Mutating a nanobody against an AlpA family phage regulatory protein

Target, an AlpA family phage regulatory protein from Thermodesulfobacteriota: MTTHKTTQGKSNEFATPKLLRLRQVLQIIPVSRSTWWSGVRDGRFPRPIKLSIGCTCWRESDVLRLVEGENSTRQTD

Starting nanobody, numbered sequentially along its chain: QVQLQESGGGLVQAGGSLRLSCKASGILLRIYIVTWYRQAPGKERELVALINPEGNEYTVDSVKGRFTISRDNVQNTVYLEMNNLKPEDTAVYYCNALDLENNLRYWGQGTQVTVSS

Modelled complex:
Amino acid sequence: MTTHKTTQGKSNEFATPKLLRLRQVLQIIPVSRSTWWSGVRDGRFPRPIKLSIGCTCWRESDVLRLVEGENSTRQTD
Amino acid sequence: QVQLQESGGGLVQAGGSLRLSCKASGILLRIYIVTWYRQAPGKERELVALINPEGNEYTVDSVKGRFTISRDNVQNTVYLEMNNLKPEDTAVYYCNALDLENNLRYWGQGTQVTVSS
Repeated sequence: MTTHKTTQGKSNEFATPKLLRLRQVLQIIPVSRSTWWSGVRDGRFPRPIKLSIGCTCWRESDVLRLVEGENSTRQTD
Repeated sequence: QVQLQESGGGLVQAGGSLRLSCKASGILLRIYIVTWYRQAPGKERELVALINPEGNEYTVDSVKGRFTISRDNVQNTVYLEMNNLKPEDTAVYYCNALDLENNLRYWGQGTQVTVSS
């Protein structure tokens, strides 16, 4: 338990990931819940982050990358 | 044959407004994820806003409150209303239609938006 580090970060607003619950994911990605979980299992959709029991989320950036596709500028030489 | 055609770009002074249009033929935009992207010179293309088939809208934080995406199903057109424009909004704006399940994408050719200070 450490609360002292988070209160003094003045640059953490650029590093904090935005997380989406399944309902919010499906508001962006128009597939059924069963299709979404099938894709997660098959590696077509991003794996979730389990924050706690019953609290499963996805990084917004990972979800939006599905919309953006391969047009990422991240490139390894 | 599928075509997306952007229009509504141009030169505008800071604080001004523009409305971009993306009109489609050959597909119904209402069954696609329709996304506006922008790309400034020397920068990565970035997602700006999208509207999905269910009509849910998403806008990135940097333009939230200034840009609004909407869809007119009768005209088969998606709009990006851009208000309180800033020089940092200067970019080529692209419309994209995505069928995620079939991994099928259609792009427009882009429309230039230039915001002078």

All structures and binding outcomes here are computed predictions, not measurements.

Round 1. The parent, meaning the best design so far, is at first the starting nanobody. The mutation L104→R changes a CDR3 residue that has no lasting contact with the target. Predicted binding is about the same, so the parent stays. R104 finds no partner either, and although the binder's R105 now lies against target E68, this brings no evident benefit.

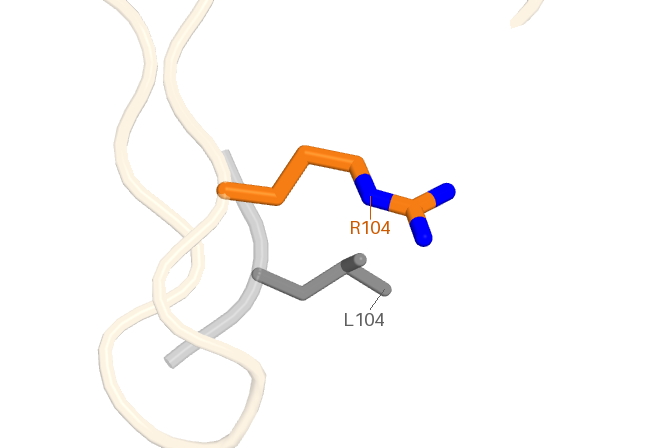
L104→R, with the old side chain gray and the new one orange; target residues, blue in these close-ups, are too distant to be drawn here. Each close-up shows one of several predicted models, with close polar atoms joined by dashes; the text counts only contacts that most of the models share.

Round 2. R105→M replaces a CDR3 arginine that hydrogen-bonds to the backbone of target L66 and V67. The variant is a poorer predicted binder and is dropped. It has no reliable pose, but a likely reason is that methionine cannot donate hydrogen bonds to the carbonyls at the end of this target helix.

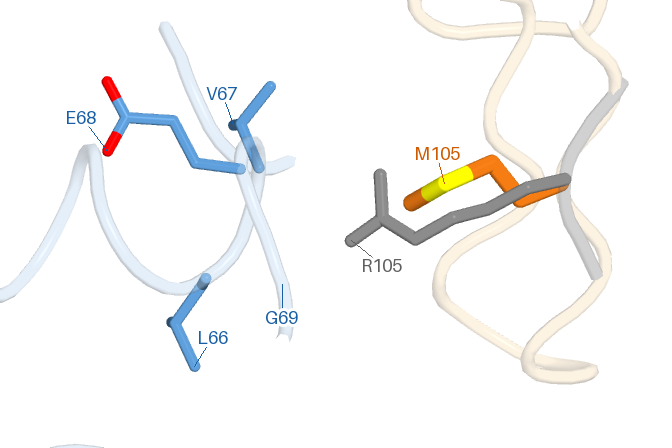
R105→M laid onto the parent's pose, with target L66, V67, E68 and G69.

Round 3. In CDR2, N52 hydrogen-bonds to the backbone of target Q27, and the mutation is N52→Y. A poorer predicted binder results, so N52 stays. The variant cannot be placed with confidence. Tyrosine is probably too long to reproduce a bond made by a short amide close to the target's main chain.

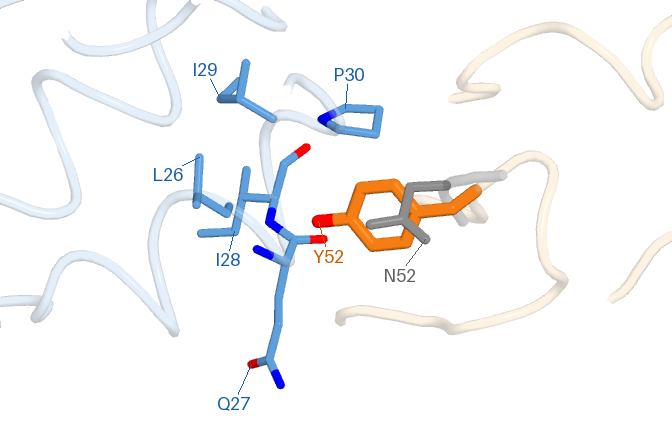
N52→Y beside target residues L26 through P30.

Round 4. R30→S shortens a CDR1 residue that makes no consistent contact with the target. The variant is neither a better nor a poorer predicted binder, and is not kept. Serine also stays clear of the target, suggesting that charge and length matter little here.

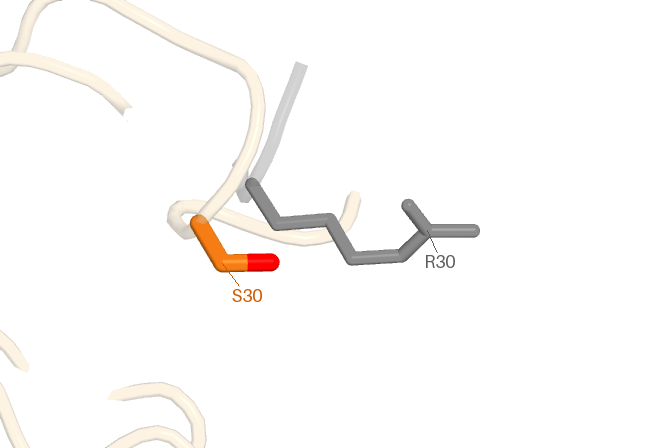
R30→S, with no target residue near enough to draw.

Round 5. L100 in CDR3 rests against target I29. With L100→Q, the nanobody is a poorer predicted binder, and leucine is retained. No dependable pose emerges. Glutamine is roughly as large as leucine but polar, so the likely cost is placing an amide against a hydrophobic surface.

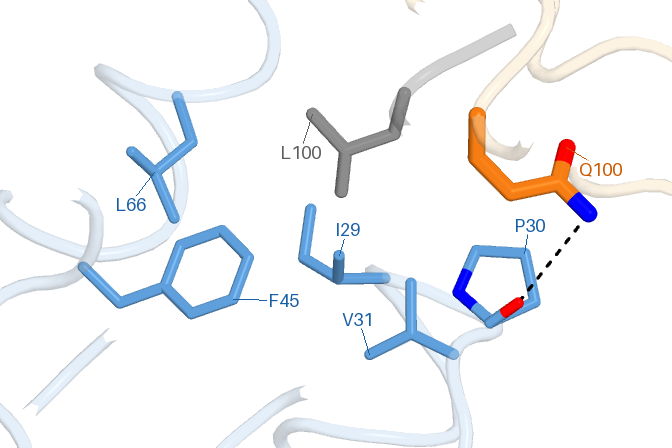
L100→Q with target I29, P30, V31, F45 and L66.

Round 6. E54→N alters a CDR2 glutamate with no steady partner on the target. This is a better predicted binder and becomes the parent. N54 only grazes target L26 and P30, too lightly to explain much. A shorter, neutral side chain may be easier to accommodate beside these nonpolar residues than a carboxylate, which prefers to stay in water.

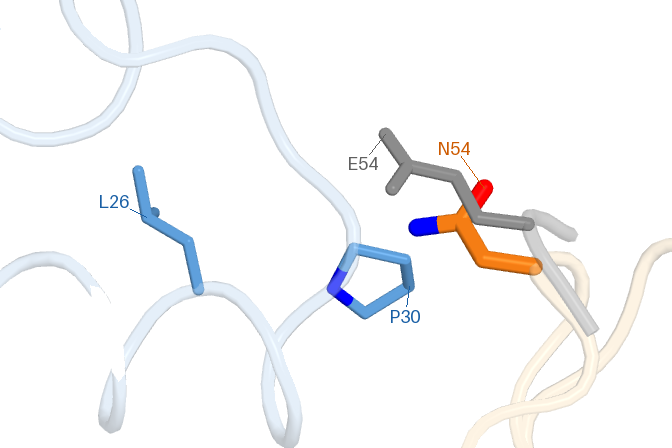
E54→N next to target L26 and P30.

Round 7. L100→V again changes the CDR3 leucine lying against target I29. The variant is a poorer predicted binder than the E54→N parent and is set aside. V100 meets target I29 and F45, while the binder's T35 gains contact with target V67 and its N56 loses contact with target Q27. These changes give no clear explanation, though the shorter, β-branched valine may fill the space less well.

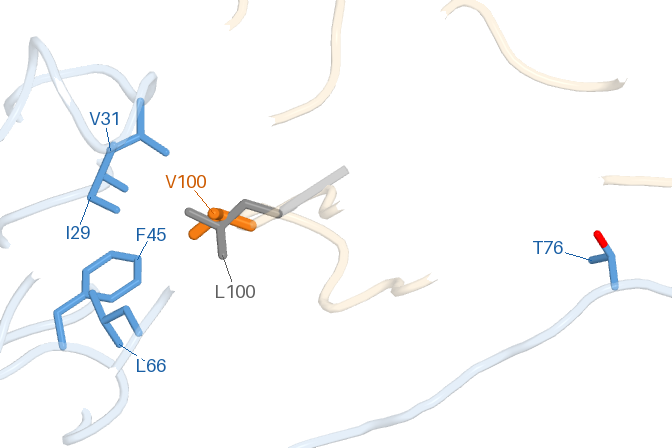
L100→V with target I29, V31, F45, L66 and T76.

Round 8. I33→V removes one carbon from a CDR1 side chain that sits against target P30. The outcome is a poorer predicted binder, so isoleucine remains. Without a trustworthy pose we can only infer that its extra reach is needed for snug packing on the proline ring.

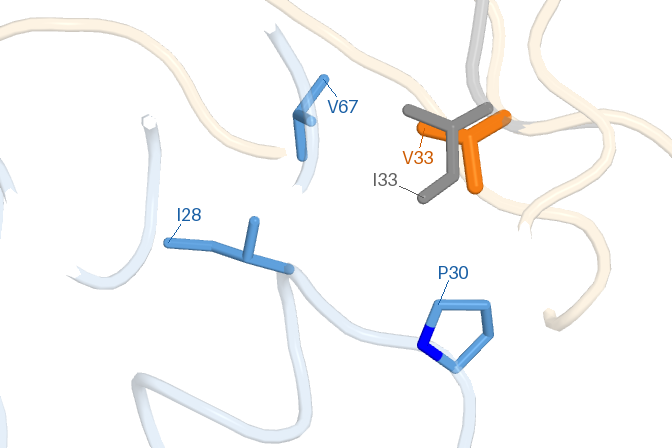
I33→V with target I28, P30 and V67.

Round 9. In the current parent, N52 hydrogen-bonds to the backbone of target Q27 and I28 and leans on target P30. N52→I gives a much poorer predicted binder and is discarded. Its pose is uncertain. Isoleucine is far closer to asparagine in size than tyrosine is, so the two results together point to the loss of the amide's hydrogen bonds, beyond any problem of bulk.

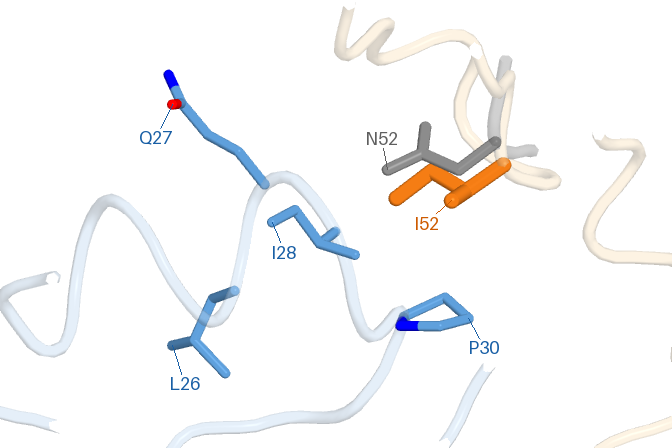
N52→I with target L26, Q27, I28 and P30.

Round 10. L50→W enlarges a CDR2 residue that contacts target V67. This variant is a far poorer predicted binder, and the parent stands. No convincing pose is found. Tryptophan is also hydrophobic, but its rigid double ring probably needs more room than the target leaves here.

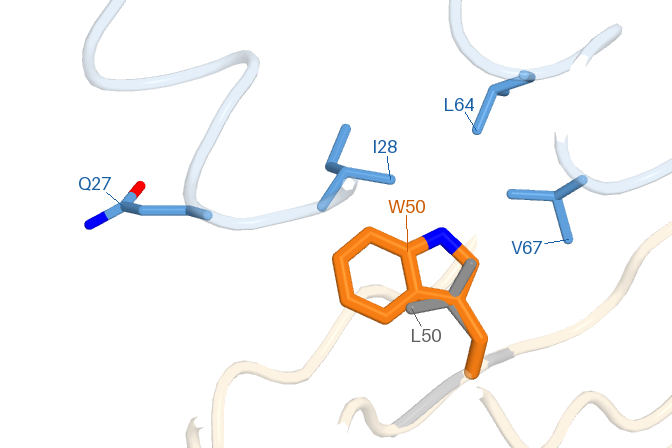
L50→W laid onto the parent's pose, with target Q27, I28, L64 and V67.

Round 11. N103→G removes a CDR3 side chain that touches target Q75. Predicted binding hardly moves, and the mutation is not carried forward. G103 has no persistent contact, so the one that is lost, near the target's C-terminus, seems to contribute little.

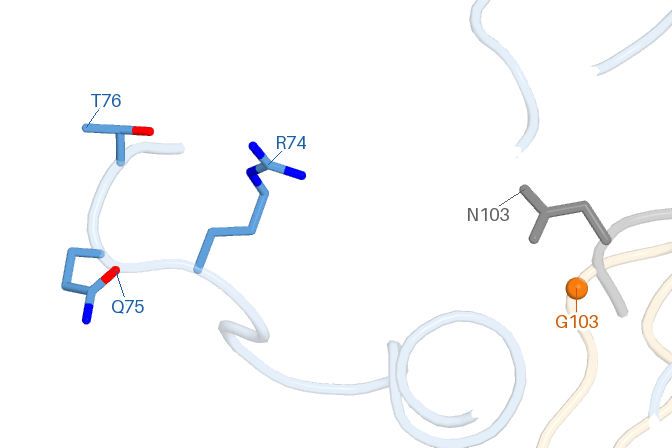
N103→G with target R74, Q75 and T76.

Round 12. N56→G takes the side chain off a CDR2 residue lying against target Q27. The variant is a much better predicted binder and becomes the parent, which now carries E54→N/N56→G. G56 just brushes Q27, so added contact is not the explanation. Glycine may relieve crowding, or let the CDR2 turn adopt backbone angles that are strained for other residues.

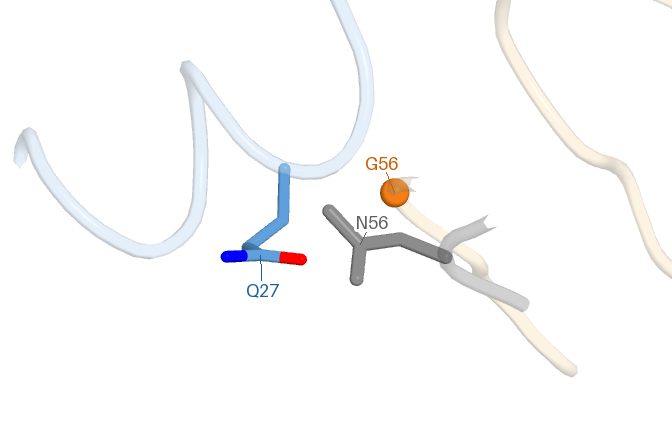
N56→G beside target Q27.

Round 13. In this parent, L100 makes only glancing contact with target I29 and L66. L100→F yields a better predicted binder and is adopted, making the parent E54→N/N56→G/L100→F. F100 nestles against target I29, V31, F45 and L66, and the binder's I33 now also reaches target V67. The ring appears to fill a hydrophobic patch that leucine only skims. This would also explain why polar glutamine and smaller valine fare worse than leucine.

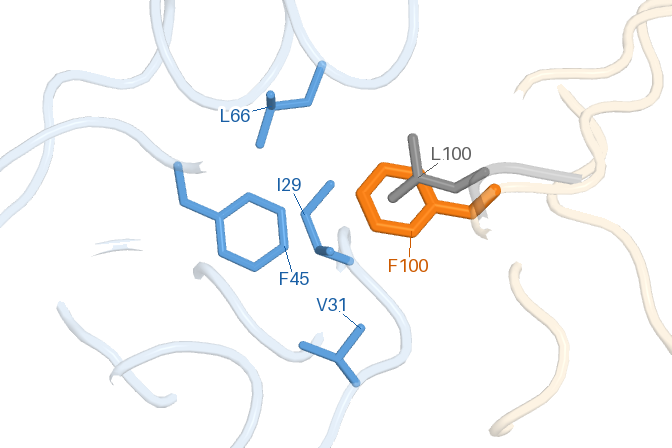
L100→F with target I29, V31, F45 and L66.

Round 14. L104→R is tried on the new parent, where L104 still has no regular contact with the target. The variant is an equally good predicted binder, more or less, and the parent is unchanged. R104 again engages nothing, as expected of a position outside the interface.

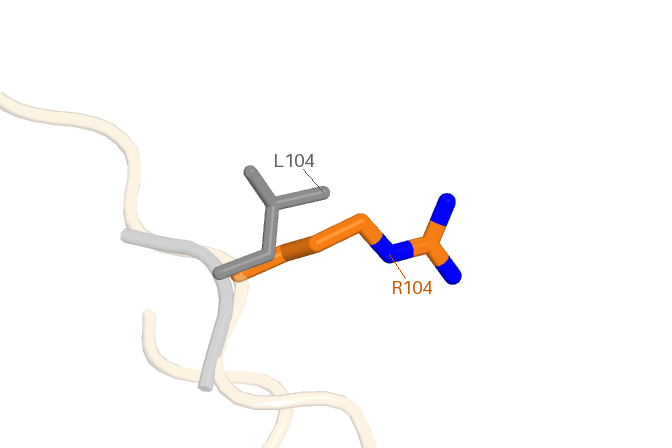
L104→R, with no target residue close enough to show.

Round 15. E57→I exchanges a charged CDR2 residue, in faint contact with target Q27, for a hydrophobic one. Predicted binding stays roughly level, so E57 is kept. I57 touches Q27 just as lightly, and probably buries too little surface for its chemistry to matter.

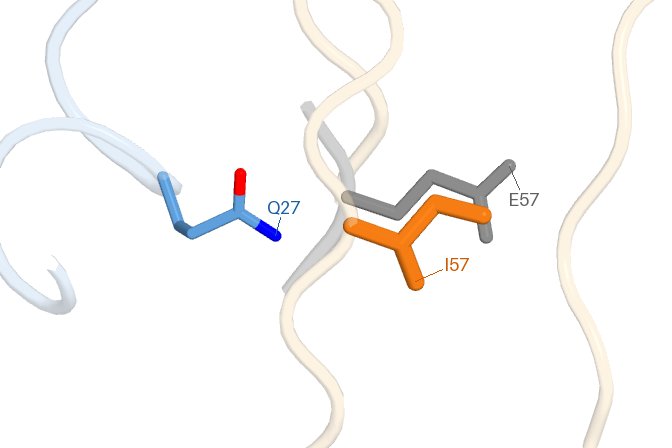
E57→I near target Q27.

Round 16. G56→R puts a long, charged side chain on the CDR2 residue that skims target Q27. The result is a much poorer predicted binder, and glycine stays. R56 does press against Q27, but the pose shifts and the binder's N52 loses its contact with target P30. As with asparagine, a side chain here seems to cost more in overall fit than it gains by touching Q27.

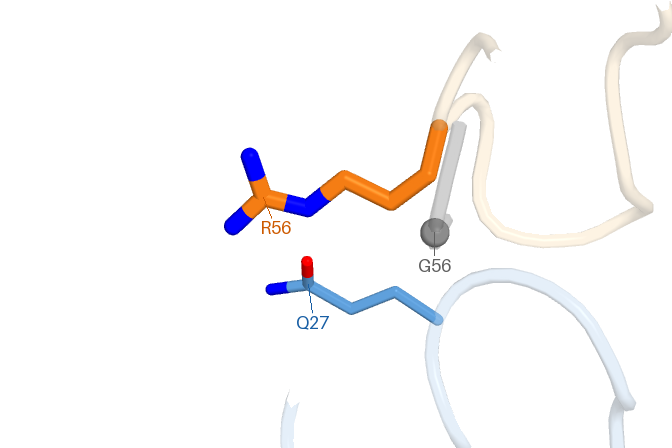
G56→R beside target Q27.

Round 17. L50→F changes the CDR2 leucine, which in this parent lies against target I28 and V67. The variant is a far poorer predicted binder and is rejected. F50 keeps both contacts and adds target L64, but the binder's N52 comes away from target P30 and its Y58 from target I28. Together with the tryptophan result, this suggests that an aromatic ring here wedges the neighboring residues off the target.

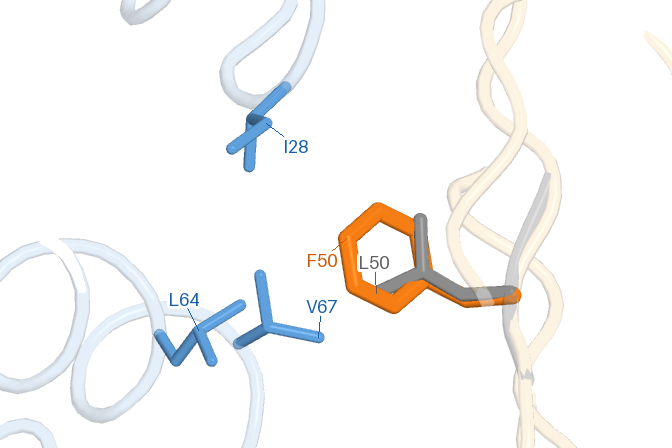
L50→F with target I28, L64 and V67, the parent laid onto the variant's pose.

The best design overall is E54→N/N56→G/L100→F, a much better predicted binder than the starting nanobody, with a confidently modelled interface.

Final sequence: QVQLQESGGGLVQAGGSLRLSCKASGILLRIYIVTWYRQAPGKERELVALINPNGGEYTVDSVKGRFTISRDNVQNTVYLEMNNLKPEDTAVYYCNALDFENNLRYWGQGTQVTVSS

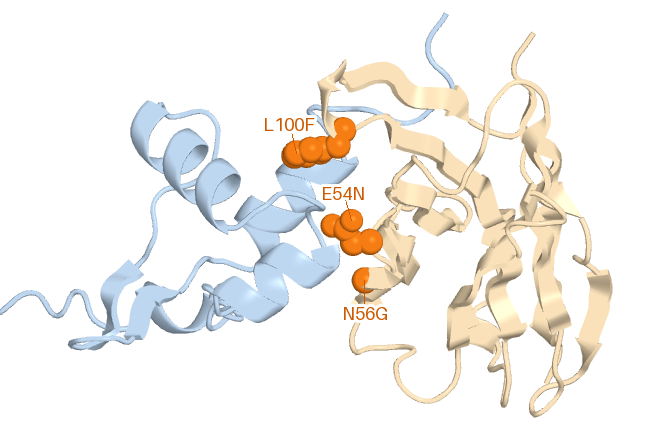
The whole final complex, with the target pale blue, the binder pale orange and the side chains that differ from the start as orange spheres.

What does this target want from a binder? The predictions favor hydrophobic side chains sized to their sites: phenylalanine at binder position 100 for target I29, V31, F45 and L66, isoleucine at 33 for target P30 and V67, and leucine at 50 for target I28 and V67. They also favor hydrogen bonds to the target's backbone, from binder N52 to Q27 and I28 and from binder R105 to V67. Around these anchors, CDR2 does best with glycine at 56 and with asparagine in place of glutamate at 54.

Other modelled contacts are untested by mutation. Binder Y58 hydrogen-bonds to target E60 and lies against target I28 and L64, and binder D61 forms a salt bridge with target K18. The binder's P53, L98 and Y37 meet target P30, V67 and E68 respectively, while its Y94 and W107 contact target R74.

The substitutions tried at binder positions 30, 57, 103 and 104 make little predicted difference. The predictions argue against aromatic rings at 50, long side chains at 56, polar or small residues at 100, shortening I33, and giving up the backbone hydrogen bonds at 52 or 105.